Mutating a minibinder against 3-dehydroquinate dehydratase

The target is a bacterial 3-dehydroquinate dehydratase, an enzyme of the shikimate pathway. The site consists of a beta strand and the helices and loops around it, and the binder is a 76-residue miniprotein. Nothing here has been assayed: all structures and effects on binding are a model's predictions.

Target sequence: MKILVVNGPNLNLLGTREPEIYGTVSMEELKGMIAGRALQIGAEVEFFQSNQEGEIIDFIHRYRDADGMIINPAALTHTSFAIRDAISAVDMTAVEVHLSNIHSREEFRRISLIAPVCIGQISGFGIGSYFLGLEALVNHLGKGNTPGVGNV

Starting binder sequence: SRELIMRDREEGYAYLVDIERLIEDGEIVYDVTLENLDTGKEIELDSEEAISVDEDGFIFVDFNFIKEMFKEKLLQ

The predicted pose of the binder on its target:
Amino acid sequence: MKILVVNGPNLNLLGTREPEIYGTVSMEELKGMIAGRALQIGAEVEFFQSNQEGEIIDFIHRYRDADGMIINPAALTHTSFAIRDAISAVDMTAVEVHLSNIHSREEFRRISLIAPVCIGQISGFGIGSYFLGLEALVNHLGKGNTPGVGNV
Amino acid sequence: SRELIMRDREEGYAYLVDIERLIEDGEIVYDVTLENLDTGKEIELDSEEAISVDEDGFIFVDFNFIKEMFKEKLLQ
Repeated sequence: MKILVVNGPNLNLLGTREPEIYGTVSMEELKGMIAGRALQIGAEVEFFQSNQEGEIIDFIHRYRDADGMIINPAALTHTSFAIRDAISAVDMTAVEVHLSNIHSREEFRRISLIAPVCIGQISGFGIGSYFLGLEALVNHLGKGNTPGVGNV
Repeated sequence: SRELIMRDREEGYAYLVDIERLIEDGEIVYDVTLENLDTGKEIELDSEEAISVDEDGFIFVDFNFIKEMFKEKLLQ
């Protein structure tokens, strides 16, 4: 099972920017934690981060044969019909994730253009949103038989 | 607040799980609610069955339990 983990603008700075909102875990540490959890459930992950909308779109097109995708589109959540259309066009099974609760922030940040083409949206769990996104995606893809709950 | 929304487009339903962290008698407890987004009906879930919290404080959700409770209490 191959799962894409896509991060939008500025998430390369995770762990150094606004730690009250995003925490102190770096992007490299997060990748390791996600890869470790994915391995425990029999999934391999392909990571990508870009500040450029078009690079994210090209990555989605290039890896269209992946089984699913976790996407944190960052600010592009609220503006990118292009990413929304890319997900739909390749029929990608996607879960949208956010570290903070997007519904409690500025009014324009409450609306997700990406959510309608995803199987779910998870927000407000910090980096745990990625772990929940992974579990939700694997549960959806393994439908009926996968014990994707973290019994640690 | 901590929220997750899941959609099942084949069966035509969507749900929201809301998880609220509270302090009762000096202890951290979690209130977990499950809402049918199509009807607005909601139930409170037993947090010990619906979620687990690991040693690092990360919250995990039993998606199979959530789907079972949704189908049993909110879909029918």

The binder's first strand pairs with the target segment from Ile119 to Ser123, while its sixth strand and its helix lie against the neighbouring helices. Every mutation is in the binder. Each variant is made from and compared with the baseline, the best design so far, which is initially the starting sequence.

1. Q: Binder Glu3, in the first strand, makes a backbone-to-backbone hydrogen bond with target Ser123. Would Glu3Lys help or hurt the predicted interaction? A: Hurt, and badly. The model cannot place the variant reliably. Lysine has the same backbone groups, so the cause probably lies in the side chain, perhaps its reversed charge.

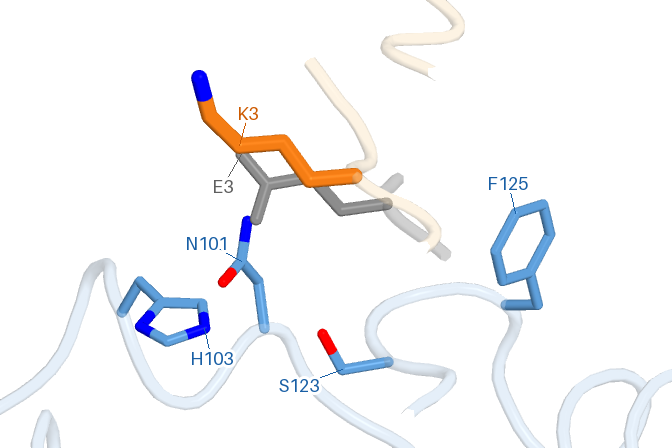
Glu3Lys on the baseline's pose, with the old side chain gray, the new one orange, and target Asn101, His103, Ser123 and Phe125 blue. Each close-up shows one of several predicted models, with close polar atoms joined by dashes; the text counts only contacts that most of the models share.

2. Q: Binder Asn64, in the helix, hydrogen-bonds to target Asn139. Judge the Asn64Asp variant: does predicted binding drop? A: No, it holds about steady. Aspartate is similar in size and keeps the hydrogen bond, which likely explains the tolerance. The baseline retains Asn64.

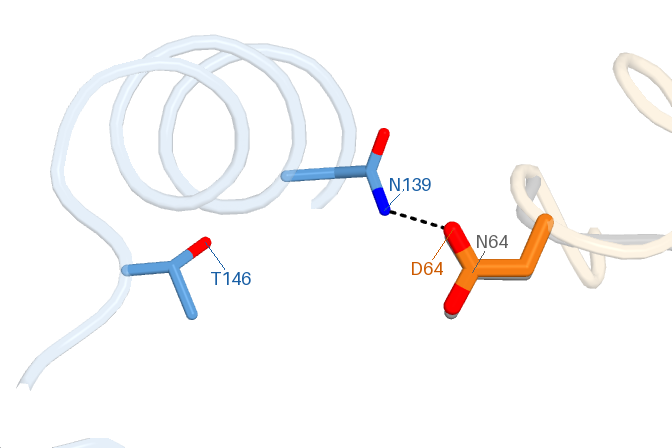
Asn64Asp with target Asn139 and Thr146.

3. Q: Binder Lys67, further along the helix, also hydrogen-bonds to target Asn139. How does Lys67Leu alter the interaction? A: The modelled interaction is diminished. Leucine only grazes target Lys143, and its side chain cannot form hydrogen bonds. It seems to give up a polar contact for little packing in return.

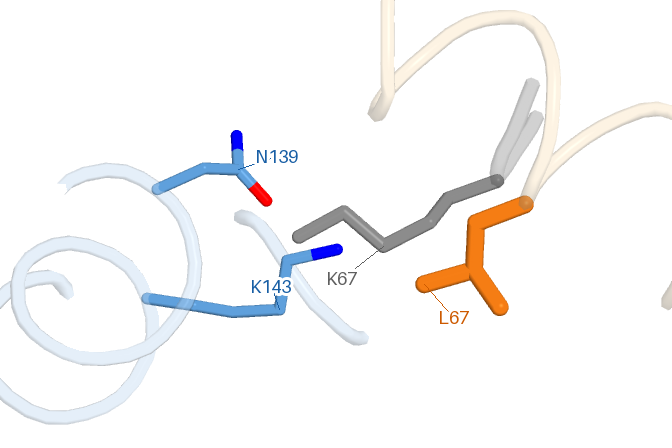
Lys67Leu with target Asn139 and Lys143.

4. Q: In the binder's first strand, Glu3 pairs with the backbone of target Ser123, and Leu4 rests against target Ile122. Briefly: Glu3Lys plus Leu4Ile, and binding? A: The pair is predicted to impair it severely. No dependable binding arrangement emerges. Glu3Lys does the same alone, so this result says little about Leu4Ile.

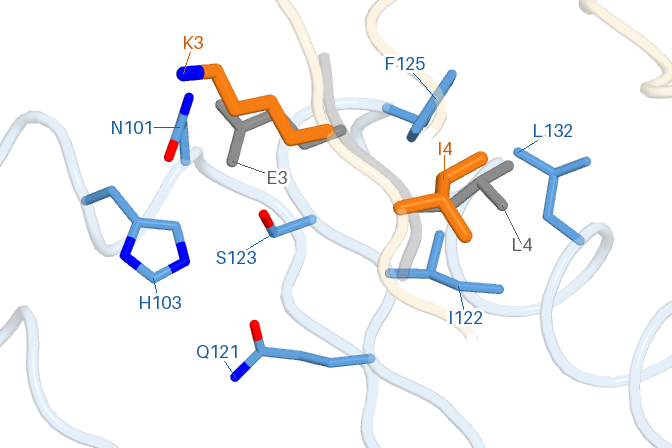
Glu3Lys and Leu4Ile on the baseline's pose, with target His103, Ile122, Ser123 and Phe125.

5. Q: Binder Glu3 pairs with target Ser123, while Phe58, in the sixth strand, nestles among target Met33, Ile127, Gly128 and Phe131. Would Glu3Thr with Phe58Tyr help or hurt? A: Hurt, by a wide predicted margin. Threonine keeps the backbone bond, and tyrosine keeps the ring's contacts except that with target Gly128. A hydroxyl may suit this nonpolar patch poorly, or the glutamate may be missed; the effects cannot be separated.

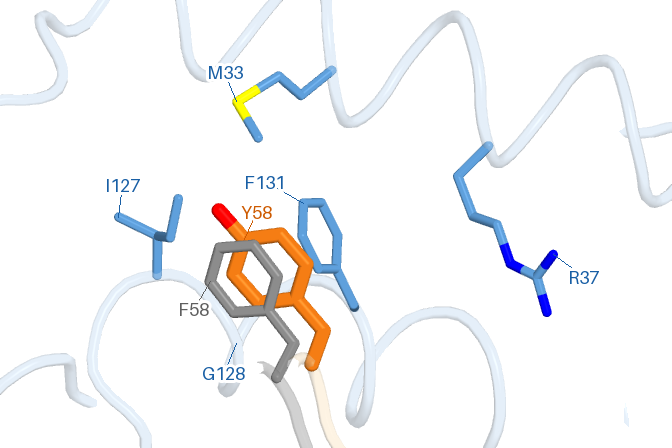
Phe58Tyr with target Met33, Ile127, Gly128 and Phe131.

6. Q: Binder Arg9, in the loop after the first strand, hydrogen-bonds to the backbone of target Pro116. Judge Arg9Tyr: does predicted binding drop? A: Yes, it drops steeply. The binder docks differently, with Tyr9 against target Glu55. A stiff aromatic ring is probably a poor substitute for a flexible, positive side chain that can reach a backbone carbonyl.

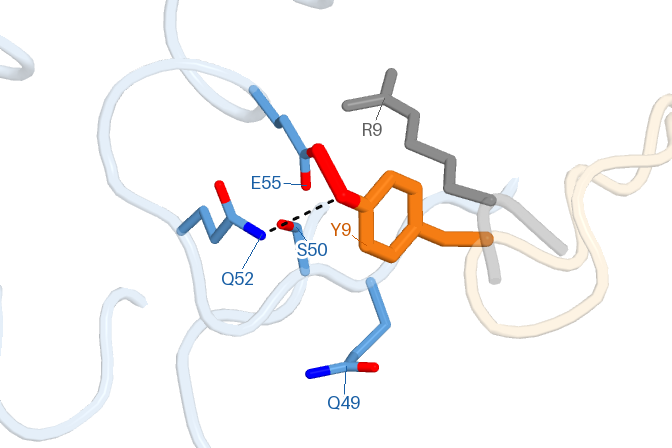
Arg9Tyr, with the baseline laid onto the variant's pose, beside target Gln49, Gln52 and Glu55.

7. Q: Binder Phe58 covers the patch around target Met33 and Phe131, and Phe63, in the binder's helix, lies against target Glu135, Ala136 and Asn139. How do Phe58Lys and Phe63Ile together alter the interaction? A: The computed interaction is greatly diminished. The binder's placement becomes uncertain. Putting a charge on a hydrophobic patch and replacing a broad ring with a smaller branched group could each be responsible.

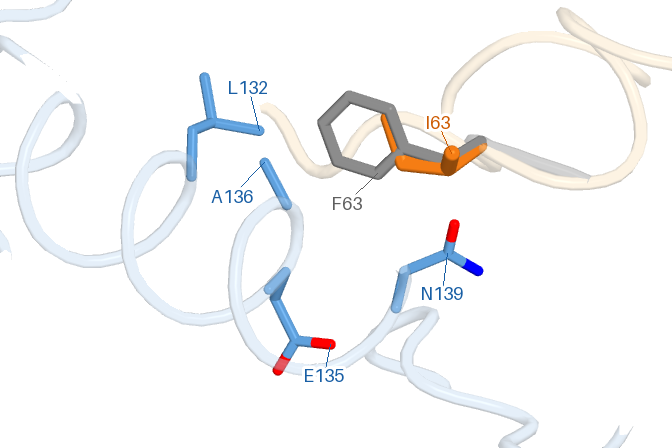
Phe63Ile on the baseline's pose, with target Leu132, Glu135, Ala136 and Asn139.

8. Q: Binder Glu10, in a loop, has no lasting target contact, while Phe60, in the sixth strand, leans on target Arg37. Briefly: Glu10Ala plus Phe60His, and binding? A: They impair it sharply in the model. No trustworthy complex results. Histidine may pack less well than phenylalanine against arginine, but the loop mutation could matter too.

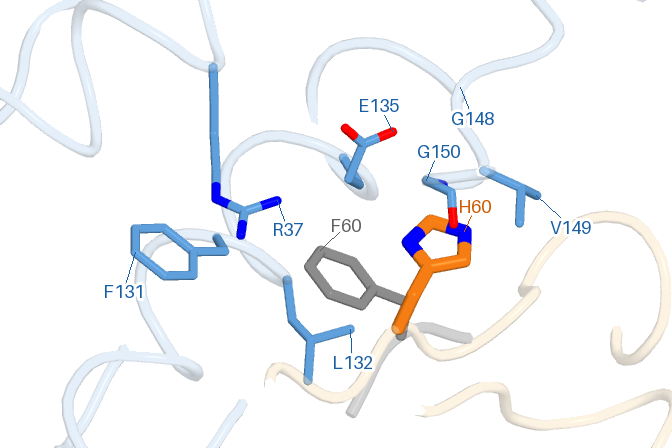
Phe60His on the baseline's pose, with target Arg37, Phe131, Leu132 and Glu135.

9. Q: Binder Phe60 meets target Arg37, and binder Phe63 meets the target helix around Ala136. Would Phe60Leu with Phe63Gln help or hurt the predicted interaction? A: Hurt, heavily. The model settles on no convincing placement. Both mutations remove an aromatic face, so lost packing is plausible, though neither can be blamed individually.

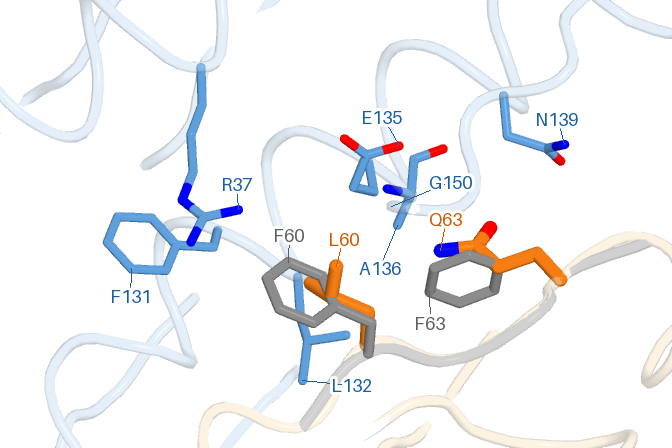
Phe60Leu and Phe63Gln on the baseline's pose, with target Arg37, Glu135, Ala136 and Asn139.

10. Q: Binder Ser52, in the fifth strand, has no consistent target partner, whereas Phe63 contacts target Glu135, Ala136 and Asn139. Judge Ser52Thr with Phe63Asn: does predicted binding drop? A: Yes, it drops a long way. The docking is too uncertain to assign contacts. A small polar amide replacing the ring is the likelier cause, although Ser52Thr is not cleared.

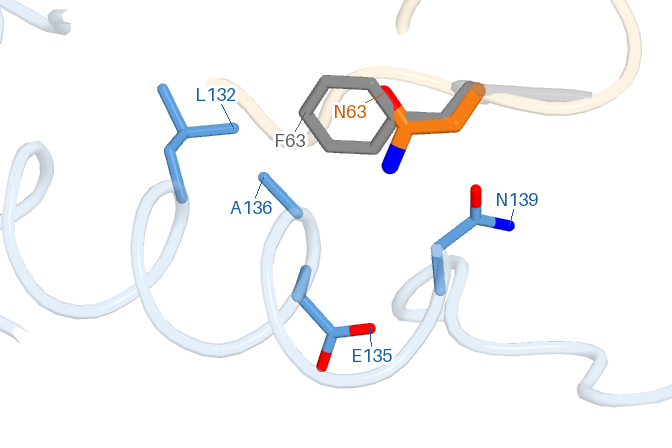
Phe63Asn on the baseline's pose, with target Leu132, Glu135, Ala136 and Asn139.

11. Q: The binder's loop residue Glu10 makes no persistent contact with the target. How does Glu10Asp alter the interaction? A: The predicted interaction is much diminished. Aspartate also lacks a steady partner, but the binder shifts and its Ser1 loses a backbone hydrogen bond to target Asn101. The contacts do not explain why a slightly shorter side chain costs so much.

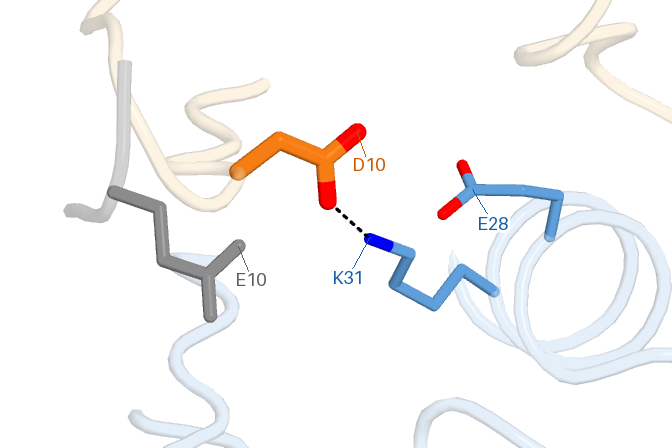
Glu10Asp, with the baseline laid onto the variant's pose, beside target Glu28 and Lys31.

12. Q: Binder Ile19, in the second strand, touches target Phe125, and binder Phe60 touches target Arg37. Briefly: Ile19Val plus Phe60Arg, and binding? A: They are expected to impair it greatly. No reliable bound structure is found. The new arginine may repel target Arg37, and valine may fall short of target Phe125; either could contribute.

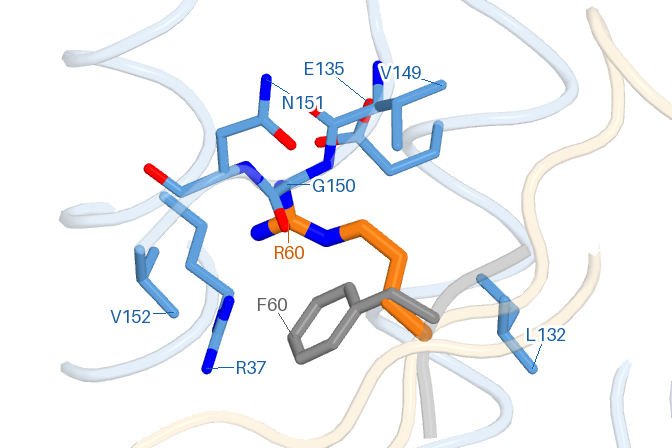
Phe60Arg on the baseline's pose, with target Arg37, Leu132 and Glu135.

13. Q: Binder Arg2, at the start of the first strand, lies across target Gly124 and Phe125. Would Arg2Lys help or hurt the predicted interaction? A: Hurt. The binder adopts another pose, where Lys2 contacts target Leu39 and Gly42 and hydrogen-bonds to the latter's backbone. Since the charge is preserved, the difference likely concerns side-chain shape and packing.

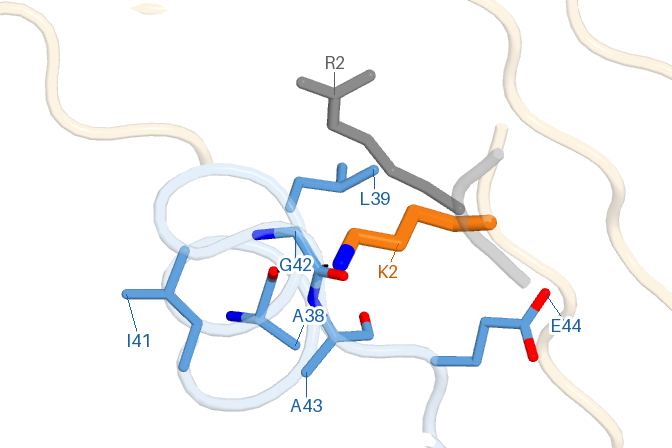
Arg2Lys, with the baseline laid onto the variant's pose, beside target Leu39 and Gly42.

14. Q: Binder Leu4, in the first strand, sits against target Ile122. Judge Leu4Tyr: does predicted binding drop? A: Yes, it drops sharply. The binder relocates, and Tyr4 contacts target Ala35, Leu39 and Val45, hydrogen-bonding to the backbones of Ala35 and Leu39. Tyrosine is probably too bulky or polar for the original space, and its new contacts do not appear to compensate.

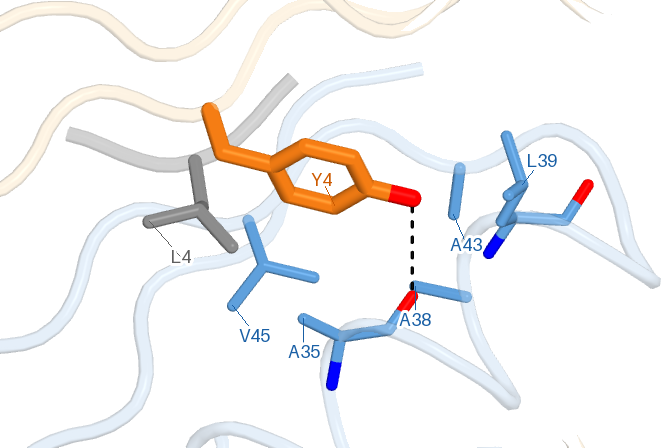
Leu4Tyr, with the baseline laid onto the variant's pose, beside target Ala35, Leu39 and Val45.

15. Q: Binder Arg2 rests on target Gly124 and Phe125, and binder Arg9 hydrogen-bonds to the backbone of target Pro116. How do Arg2Met and Arg9Lys together alter the interaction? A: The predicted interaction is enhanced, and this variant becomes the baseline. Met2 keeps the same partners, Lys9 just brushes target Val117, and binder Glu3 gains a hydrogen bond to target His103. Uncharged methionine plausibly suits the target's phenyl ring better than arginine, but neither mutation is tested alone, so the credit belongs to the pair.

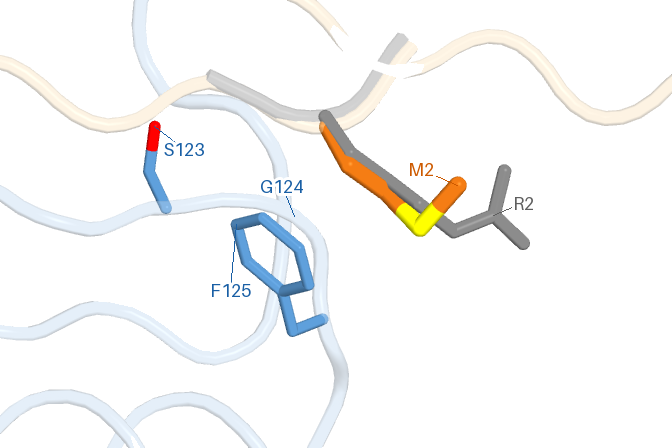
Arg2Met with target Ser123, Gly124 and Phe125.

16. Q: In the baseline, now carrying Met2 and Lys9, binder Leu4 contacts target Ile122. Briefly: Leu4Ile and binding? A: It is predicted to improve it, and the mutation is kept. Ile4 touches target Phe125 as well as Ile122, suggesting that branching nearer the backbone fits this surface better. Elsewhere, binder Phe63 gains contact with target Leu132 and leaves Asn139, binder Met6 leaves target Gly120, and binder Lys67 loses its hydrogen bond to target Asn139. The loss in variant 4 therefore probably comes from Glu3Lys, though the baselines differ.

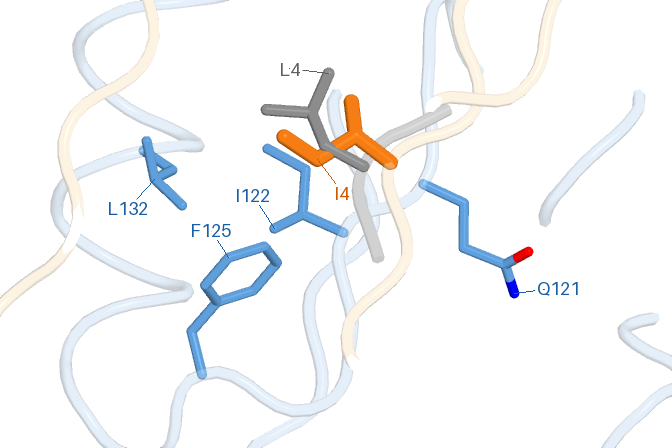
Leu4Ile with target Gln121, Ile122, Phe125 and Leu132.

The best design overall is variant 16, which carries Arg2Met, Leu4Ile and Arg9Lys. It is predicted to bind far better than the start, and its interface is modelled with confidence.

Final binder sequence: SMEIIMRDKEEGYAYLVDIERLIEDGEIVYDVTLENLDTGKEIELDSEEAISVDEDGFIFVDFNFIKEMFKEKLLQ

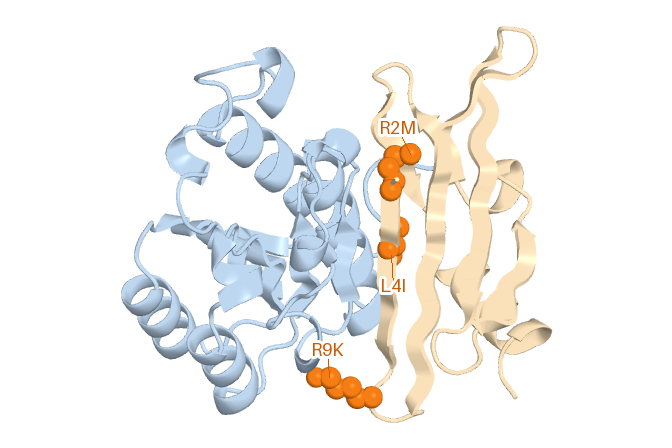
The final complex, with the target pale blue, the binder pale orange, and the side chains that differ from the start as orange spheres.

The predictions favor a binder whose first strand pairs with the target backbone: Glu3 with target Ser123, Ile5 with Gln121, and Arg7 with Ile119. Alongside it they favor moderately sized nonpolar side chains. Binder Met2, Ile4, Ile19 and Ile59 gather around target Phe125, Ile4 also covers target Ile122, and Met6 meets target Ile119 and Ala136. Binder position 9 appears to want a flexible, positive donor; in the final model, Lys9 reaches the backbone of target Pro116, as arginine does at the start.

Against the target helices, the predictions favor keeping binder Phe58 on target Met33, Ile127 and Phe131, Phe60 on target Arg37, and Phe63 on target Leu132, Glu135 and Ala136, although the evidence for each ring comes from paired mutations. Binder Val61 adds packing against target Leu132. Either asparagine or aspartate at binder position 64 can hydrogen-bond to target Asn139. Lysine is preferred to leucine at position 67, even though the final design does without its hydrogen bond.

In the binder, the predictions argue against lysine at positions 2 and 3, tyrosine at 4 and 9, and smaller or more polar replacements for the interface phenylalanines. They also favor leaving Glu10 alone, since even a conservative mutation at a residue with no steady target contact can unsettle the modelled complex.